The target is a PIN family toxin component of a toxin-antitoxin system from Bacteroidales.

Target sequence: MRVYLDTNILAFLVGQDKGESISRDVMELLQDYEVVLLSSAVCFQELVHLVQIGKLRRPDCRDVGKAAAEALQVLEDYGIKMMPVSEKHIRRLVELPLYEDHRDPNDRLIIAQAICDRIPLVSSDQKFVRYGRYGLELIFNRR

Starting nanobody, numbered sequentially: QVQLQESGGGLVQAGGSLRLSCAASGNTYKLFGLGWYRQAPGKEREFVAAIFTGDLTDYADSVKGRFTISRDNAKNTVYLQMNSLKPEDTAVYYCASLTGTYWGQGTQVTVSS

Computed backbone of the complex, before any changes:
């Protein structure tokens, strides 16, 4: 079984940001050795950005120049595979509606990628439920 | 693999109620959400309702307030409670996984005026 992880789940795994809670059901999924953990290259880019601008602090890391590389190593050690964005994902994005209260291009691309690949997406954002009718299988992480 | 089985369809008078069931069997640990879709003769299949993990739900505007989706995890069953039925609700109702990978065979709902 394969699952996509959104940026907030990645942030929990690498940072000291204790504000993001992982529900019991999602934690069991993350610890299941039969589950293949994936994340979009877009989510990895967002994670690196959060570390580099200082919004996501790594434990015991004082060198900002090394913090992003260390974060990527932590995700690699968890066995999380970075999934590239390809033309088919962009073409699927064209078919997604644009909601007035959800215009984030990264979120929409992450959603389109999960729909196109037919892989469930783990996220804490309940606004994503409205993409279910377009093929998104949301695994909701209740904080 | 997963099998989906709908039941509970039938003939009902306008203003009446009906409850559909979708029983899931097989490798159900692969299902994190289920949806109801419907198709009237000569029309494209349309979304009706979905239920996700954490009991989050979504509804088509045409059924909001009249239909309620729910589930019983112990029975691996999702329900669609349909109230205040109208002739335009007449269709074959399908249960499906939200990715579109698994589909039931459908159950007929007919609402007479």
């Amino acid at each position: 079984m394969r699952v996509y992880l959104d940026t907030n789940i990645l942030a929990f795994l690498v940072g000291q940001d204790k504000g993001e809670s992982i529900s019991r059901d999602v934690m069991e999924l993350l610890q299941d050795y039969e589950v293949v953990l994936l994340s979009s290259a877009v989510c990895f880019q967002e994670l690196v950005h959060l570390v580099q601008i200082g919004k996501l602090r790594r434990p015991d890391c004082r060198d900002v120049g090394k913090a992003a590389a260390e974060a990527l190593q932590v995700l690699e050690d968890y066995g999380i595979k970075m999934m590239p964005v390809s033309e088919k994902h962009i073409r699927r994005l064209v078919e997604l509606p644009l909601y007035e209260d959800h215009r984030d291009p990264n979120d929409r691309l992450i959603i389109a990628q999960a729909i196109c690949d037919r892989i469930p997406l783990v996220s804490s954002d309940q606004k994503f439920v409205r993409y279910g009718r377009y093929g998104l299988e949301l695994i909701f992480n209740r904080r | 693999q997963v099998q989906l089985q709908e039941s509970g369809g039938g003939l009902v008078q306008a203003g009446g109620s009906l409850r559909l069931s979708c029983a899931a069997s097989g490798n159900t640990y692969k299902l994190f959400g289920l949806g109801w879709y419907r198709q009237a003769p000569g029309k494209e299949r349309e979304f009706v309702a979905a239920i996700f993990t954490g009991d989050l739900t979504d509804y088509a505007d045409s059924v909001k307030g009249r239909f309620t989706i729910s589930r019983d995890n112990a029975k691996n069953t999702v329900y669609l409670q349909m109230n205040s039925l109208k002739p335009e609700d007449t269709a074959v109702y399908y249960c499906a996984s939200l990715t579109g990978t698994y589909w039931g065979q459908g159950t007929q709902v007919t609402v007479s005026s």

Everything said here about structures and binding is computed rather than measured.

The binder's Gly54 (CDR2) hydrogen-bonds through its backbone to target Arg142, and its Leu98 (CDR3) rests against target Glu137. Is predicted binding worse or better with p.Gly54Glu and p.Leu98Arg?

Far worse, with no reliable binding pose. Both new charges look complementary to their neighbors, but the longer side chains may not fit.

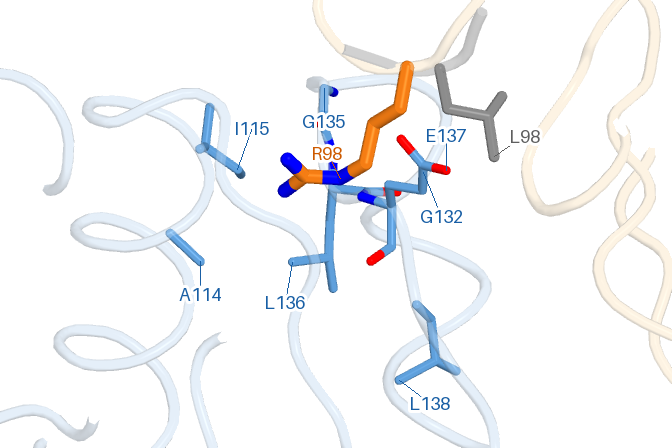
The p.Leu98Arg change overlaid on the baseline pose near target Glu137, with the old side chain gray, the new one orange and target residues blue. Only one of the repeated predictions is pictured each time, with dashes for its possible hydrogen bonds; a bond that most other predictions lack is treated as absent in the text.

The binder's Thr53 (CDR2) hydrogen-bonds to the backbone of target Phe140. Would you expect p.Thr53Ala to make a better or a worse binder?

A much worse one is predicted, with no dependable pose. Alanine lacks the hydroxyl that probably anchors this loop to the target's strand.

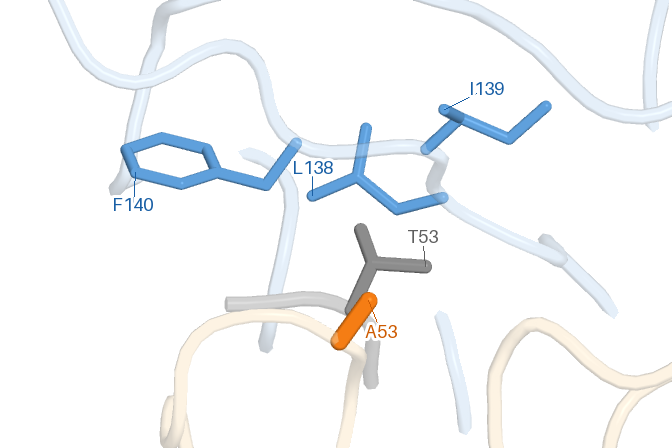
The p.Thr53Ala change beside target Leu138, Ile139 and Phe140.

In CDR2, Phe52 packs against target Val129, Gly132 and Leu138, Leu56 meets target Gln126, Val129 and Phe140, and Thr57 grazes Val129. Is the variant with p.Phe52Tyr, p.Leu56Thr and p.Thr57Leu predicted to bind more tightly than the baseline?

No, far more weakly, and it finds no convincing pose. Adding hydroxyls to a largely hydrophobic patch may be costly, though the three changes are not separated here.

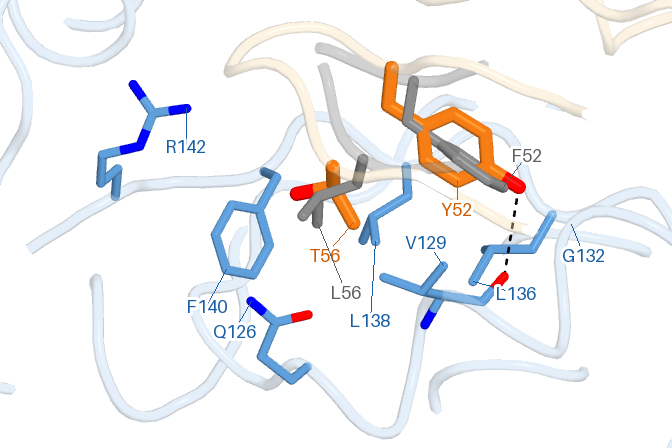
The p.Phe52Tyr and p.Leu56Thr changes near target Val129, Leu138 and Phe140.

The binder's Asp58 (CDR2) forms a salt bridge with Arg133 on a target helix. Is modelled binding worse or better with p.Asp58Thr?

Better, and this becomes the baseline. Thr58 packs against target Val129 and binder Phe32 gains contact with target Leu29, while binder Tyr59 loses its backbone hydrogen bond to Arg133. The added packing may offset the lost polar contacts in this design.

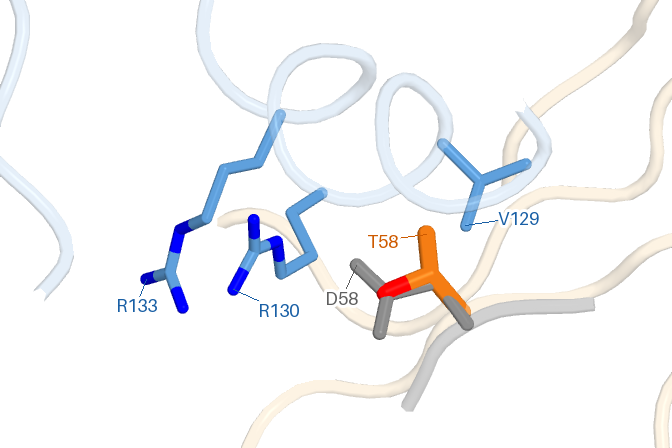
The p.Asp58Thr change beside target Val129, Arg130 and Arg133.

In this baseline, binder Thr58 touches target Val129, while Gly54 and Thr101 (CDR3) have no steady partners. Do p.Gly54Ala, p.Thr58Asp and p.Thr101Asn yield a better or a worse predicted binder?

A better one, and all three carry forward. Asp58 and Tyr59 regain their bonds to target Arg133, Ala54 brushes target Phe140 and Arg142, and Asn101 hydrogen-bonds to the backbone of target Arg118. That extra anchor may help, but no single change can take the credit.

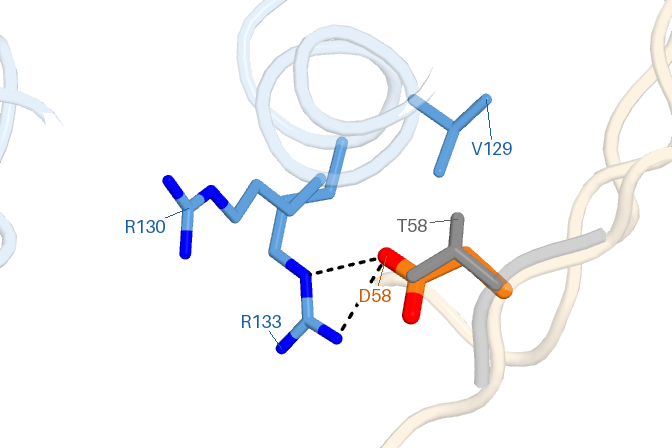
The p.Thr58Asp change beside target Val129, Arg130 and Arg133.

The binder's Lys30 (CDR1) lies against target Met1. In CDR3, Leu98 touches target Glu137, and Thr99 touches both Glu137 and Arg118. Should p.Lys30Thr, p.Leu98Tyr and p.Thr99Gln tighten binding relative to the baseline?

No, predicted binding is far weaker, with no trustworthy pose. Two larger side chains may crowd CDR3 against the target's loops.

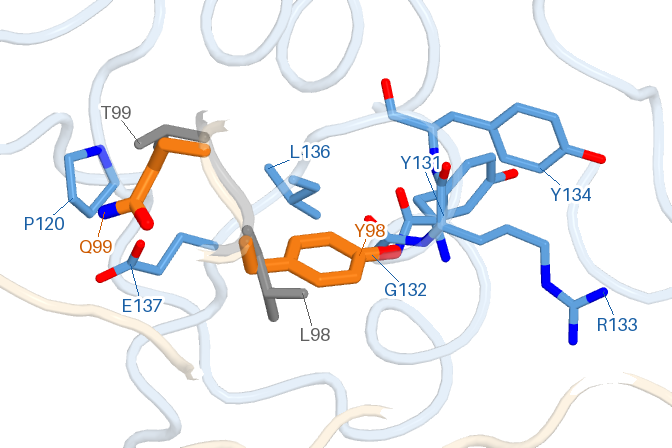
The p.Leu98Tyr and p.Thr99Gln changes overlaid on the baseline pose near target Pro120 and Glu137.

In CDR2, Thr53 bonds to the backbone of target Phe140, and Tyr59 uses its own backbone to bond to target Arg133. Is computed binding worse or better with p.Thr53His and p.Tyr59Asn?

Much worse. Asn59 keeps the backbone bond, but His53 bonds to target Asp25 instead of Phe140, and binder Phe32 loses target Pro120. The new bond seems a poor substitute for the strand anchor, although losing the tyrosine could also matter.

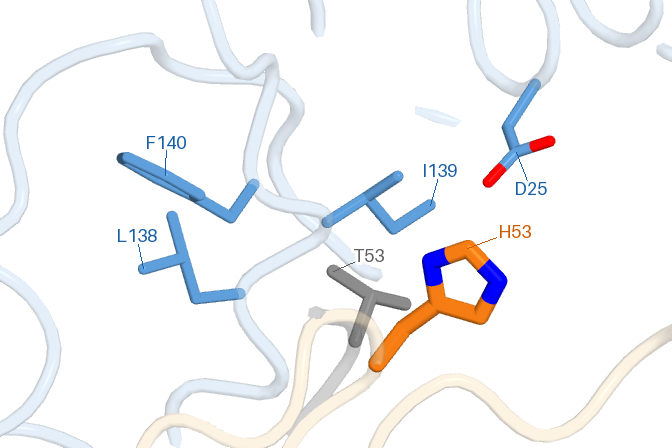
The p.Thr53His change with target Asp25, Ile139 and Phe140.

In CDR1, Lys30 contacts target Met1 and Leu31 only skims target Glu137. Would you expect a better or a worse binder from p.Lys30Ser and p.Leu31Ile?

A better one is predicted, and both changes join the baseline. Ser30 still contacts Met1 and Ile31 still skims Glu137, so the contacts do not explain the gain.

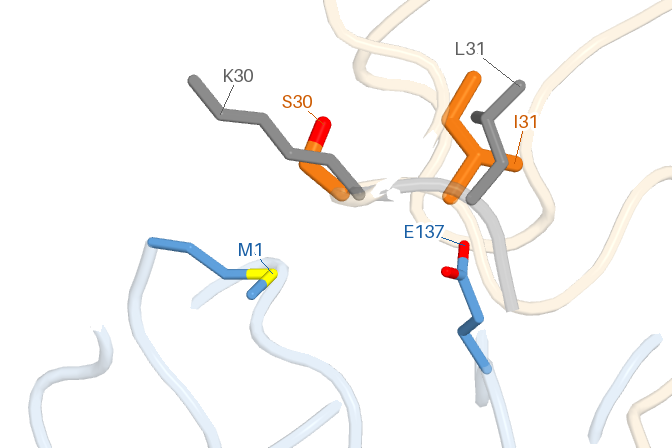
The p.Lys30Ser and p.Leu31Ile changes near target Met1 and Glu137.

The binder's Phe52 covers target Val129, Gly132 and Leu138, Thr53 bonds to target Phe140, and Asp58 pairs with target Arg133. Does the variant with p.Phe52Glu, p.Thr53Gln and p.Asp58Glu bind more tightly in the model?

No, modelled binding is far weaker, and no credible pose emerges. A charge on a hydrophobic patch is probably unfavorable, and the longer side chains at 53 and 58 may overshoot their partners.

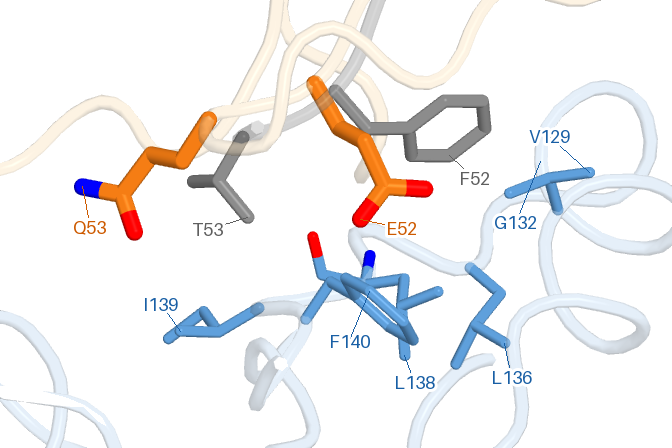
The p.Phe52Glu and p.Thr53Gln changes overlaid on the baseline pose near target Val129, Leu138 and Phe140.

In CDR1, Ser30 touches target Met1, and the backbone of Gly33 hydrogen-bonds to target Glu137. Is predicted binding worse or better with p.Ser30Tyr and p.Gly33Tyr?

Far worse, without a reliable pose. A ring replacing glycine could block the close backbone approach, though either tyrosine may be responsible.

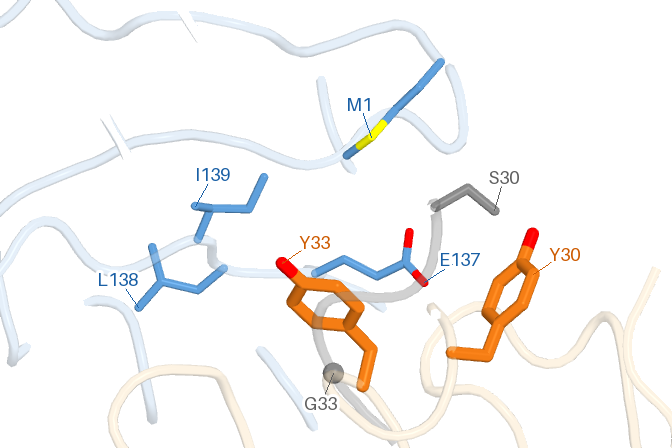
The p.Gly33Tyr and p.Ser30Tyr changes near target Met1, Glu137 and Ile139.

The binder's Phe52 sits against target Val129, Gly132 and Leu138. Does p.Phe52Tyr alone make a better or a worse predicted binder?

A much worse one. Tyr52 keeps Val129 and Leu138 and adds a hydrogen bond to the Val129 backbone, but it loses Gly132, and binder Tyr29 loses target Met1. Accommodating the hydroxyl may shift the binder at a cost the new bond cannot repay.

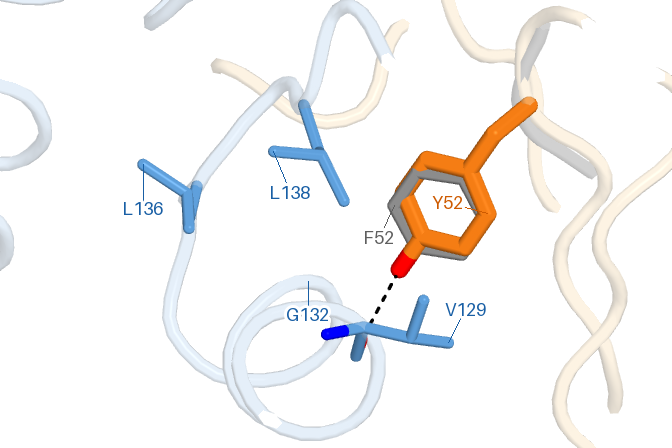
The p.Phe52Tyr change among target Val129, Gly132, Leu136 and Leu138.

The binder's Leu56 nestles against target Gln126, Val129 and Phe140. Is the p.Leu56Gly variant expected to bind more tightly than the baseline?

No, predicted binding is far weaker, with no settled pose. Glycine probably leaves a gap between the target's helix and strand, and may loosen CDR2.

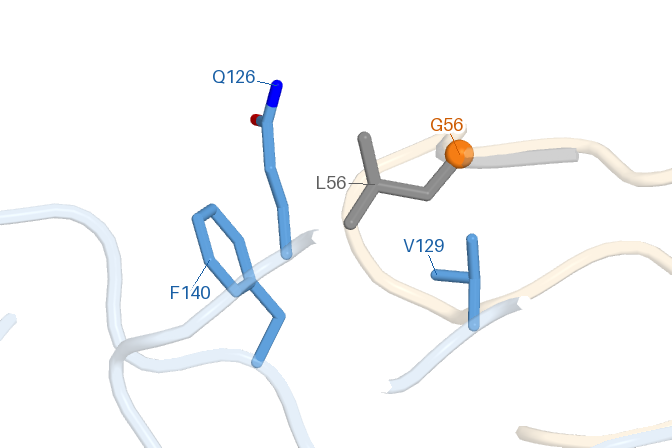
The p.Leu56Gly change overlaid on the baseline pose near target Gln126, Val129 and Phe140.

The binder's Phe32 (CDR1) packs against target Met1, Pro120, Glu137 and Ile139, and its backbone bonds to Glu137. Is modelled binding worse or better with p.Phe32Leu?

Worse. Leu32 retains only the Ile139 contact. Leucine is hydrophobic too, but apparently cannot span the surface the ring covers.

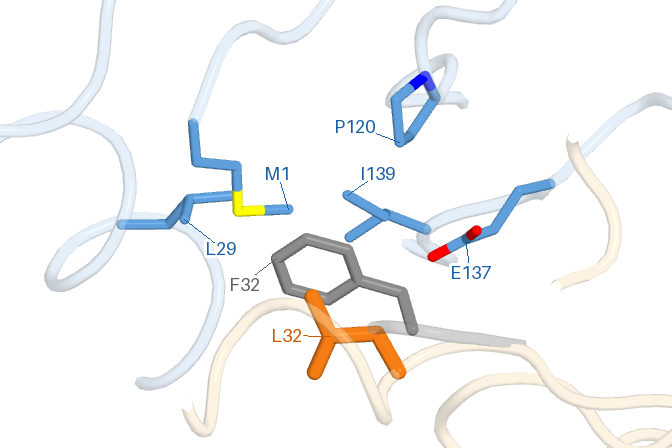
The p.Phe32Leu change among target Met1, Pro120, Glu137 and Ile139.

In CDR1, Tyr29 rests on target Met1 and hydrogen-bonds to target Asp32, while Ile31 grazes target Glu137. Do p.Tyr29His and p.Ile31Leu give a better or a worse binder?

Neither; predicted binding stays comparable, and the baseline is kept. His29 only brushes Met1 and lacks the Asp32 bond, while Leu31 still grazes Glu137. This edge of the interface seems tolerant, unless the two changes offset each other.

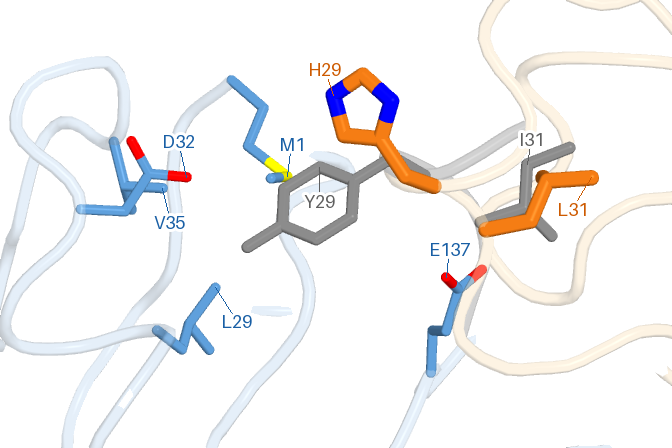
The p.Tyr29His and p.Ile31Leu changes near target Met1, Asp32 and Glu137.

The binder's Asp58 forms its salt bridge with target Arg133. Applied to the present baseline, is p.Asp58Thr predicted to tighten binding?

No, it is computed to be far weaker, with no dependable pose. The same change helps the starting design, which differs at positions 30, 31, 54 and 101. The salt bridge's value apparently depends on that background, for reasons the contacts do not reveal.

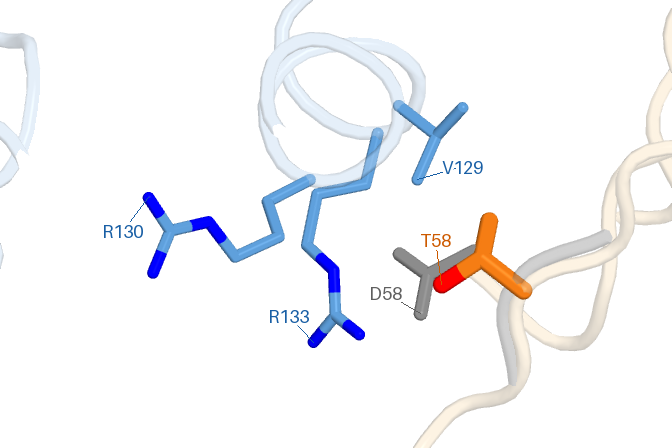
The p.Asp58Thr change overlaid on the baseline pose near target Val129, Arg130 and Arg133.

The best design overall carries p.Lys30Ser, p.Leu31Ile, p.Gly54Ala and p.Thr101Asn. It has a confidently modelled interface and is predicted to bind far better than the starting nanobody.

Final sequence: QVQLQESGGGLVQAGGSLRLSCAASGNTYSIFGLGWYRQAPGKEREFVAAIFTADLTDYADSVKGRFTISRDNAKNTVYLQMNSLKPEDTAVYYCASLTGNYWGQGTQVTVSS

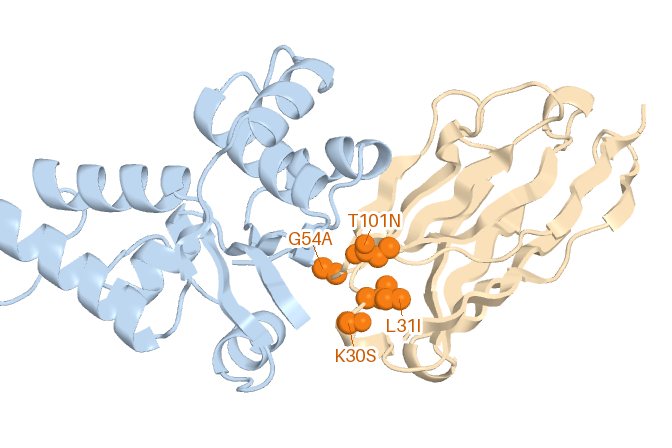
The final complex, with the target pale blue, the binder pale orange and side chains that differ from the start as orange spheres.

For this target, the predictions favor three hydrophobic binder residues: Phe32 against target Met1, Pro120 and Ile139, and Phe52 and Leu56 over the patch around target Val129, Leu138 and Phe140. They also favor small residues that bond along the neighboring stretch of the target: Gly33 to Glu137, Thr53 to the Phe140 backbone and Ala54 to Arg142. In CDR3, the favored design keeps Leu98 and Thr99 against target Glu137, with Asn101 reaching the backbone of target Arg118. It also needs Asp58 opposite target Arg133, although that preference depends on the rest of the binder. Binder positions 29 and 31 appear more forgiving.

The predictions argue against shrinking binder Phe32 or Leu56, adding polarity at 52, or removing the hydroxyl at 53. Bulky replacements at 33, 54, 98 and 99 are also suspect, though they appear only alongside other changes.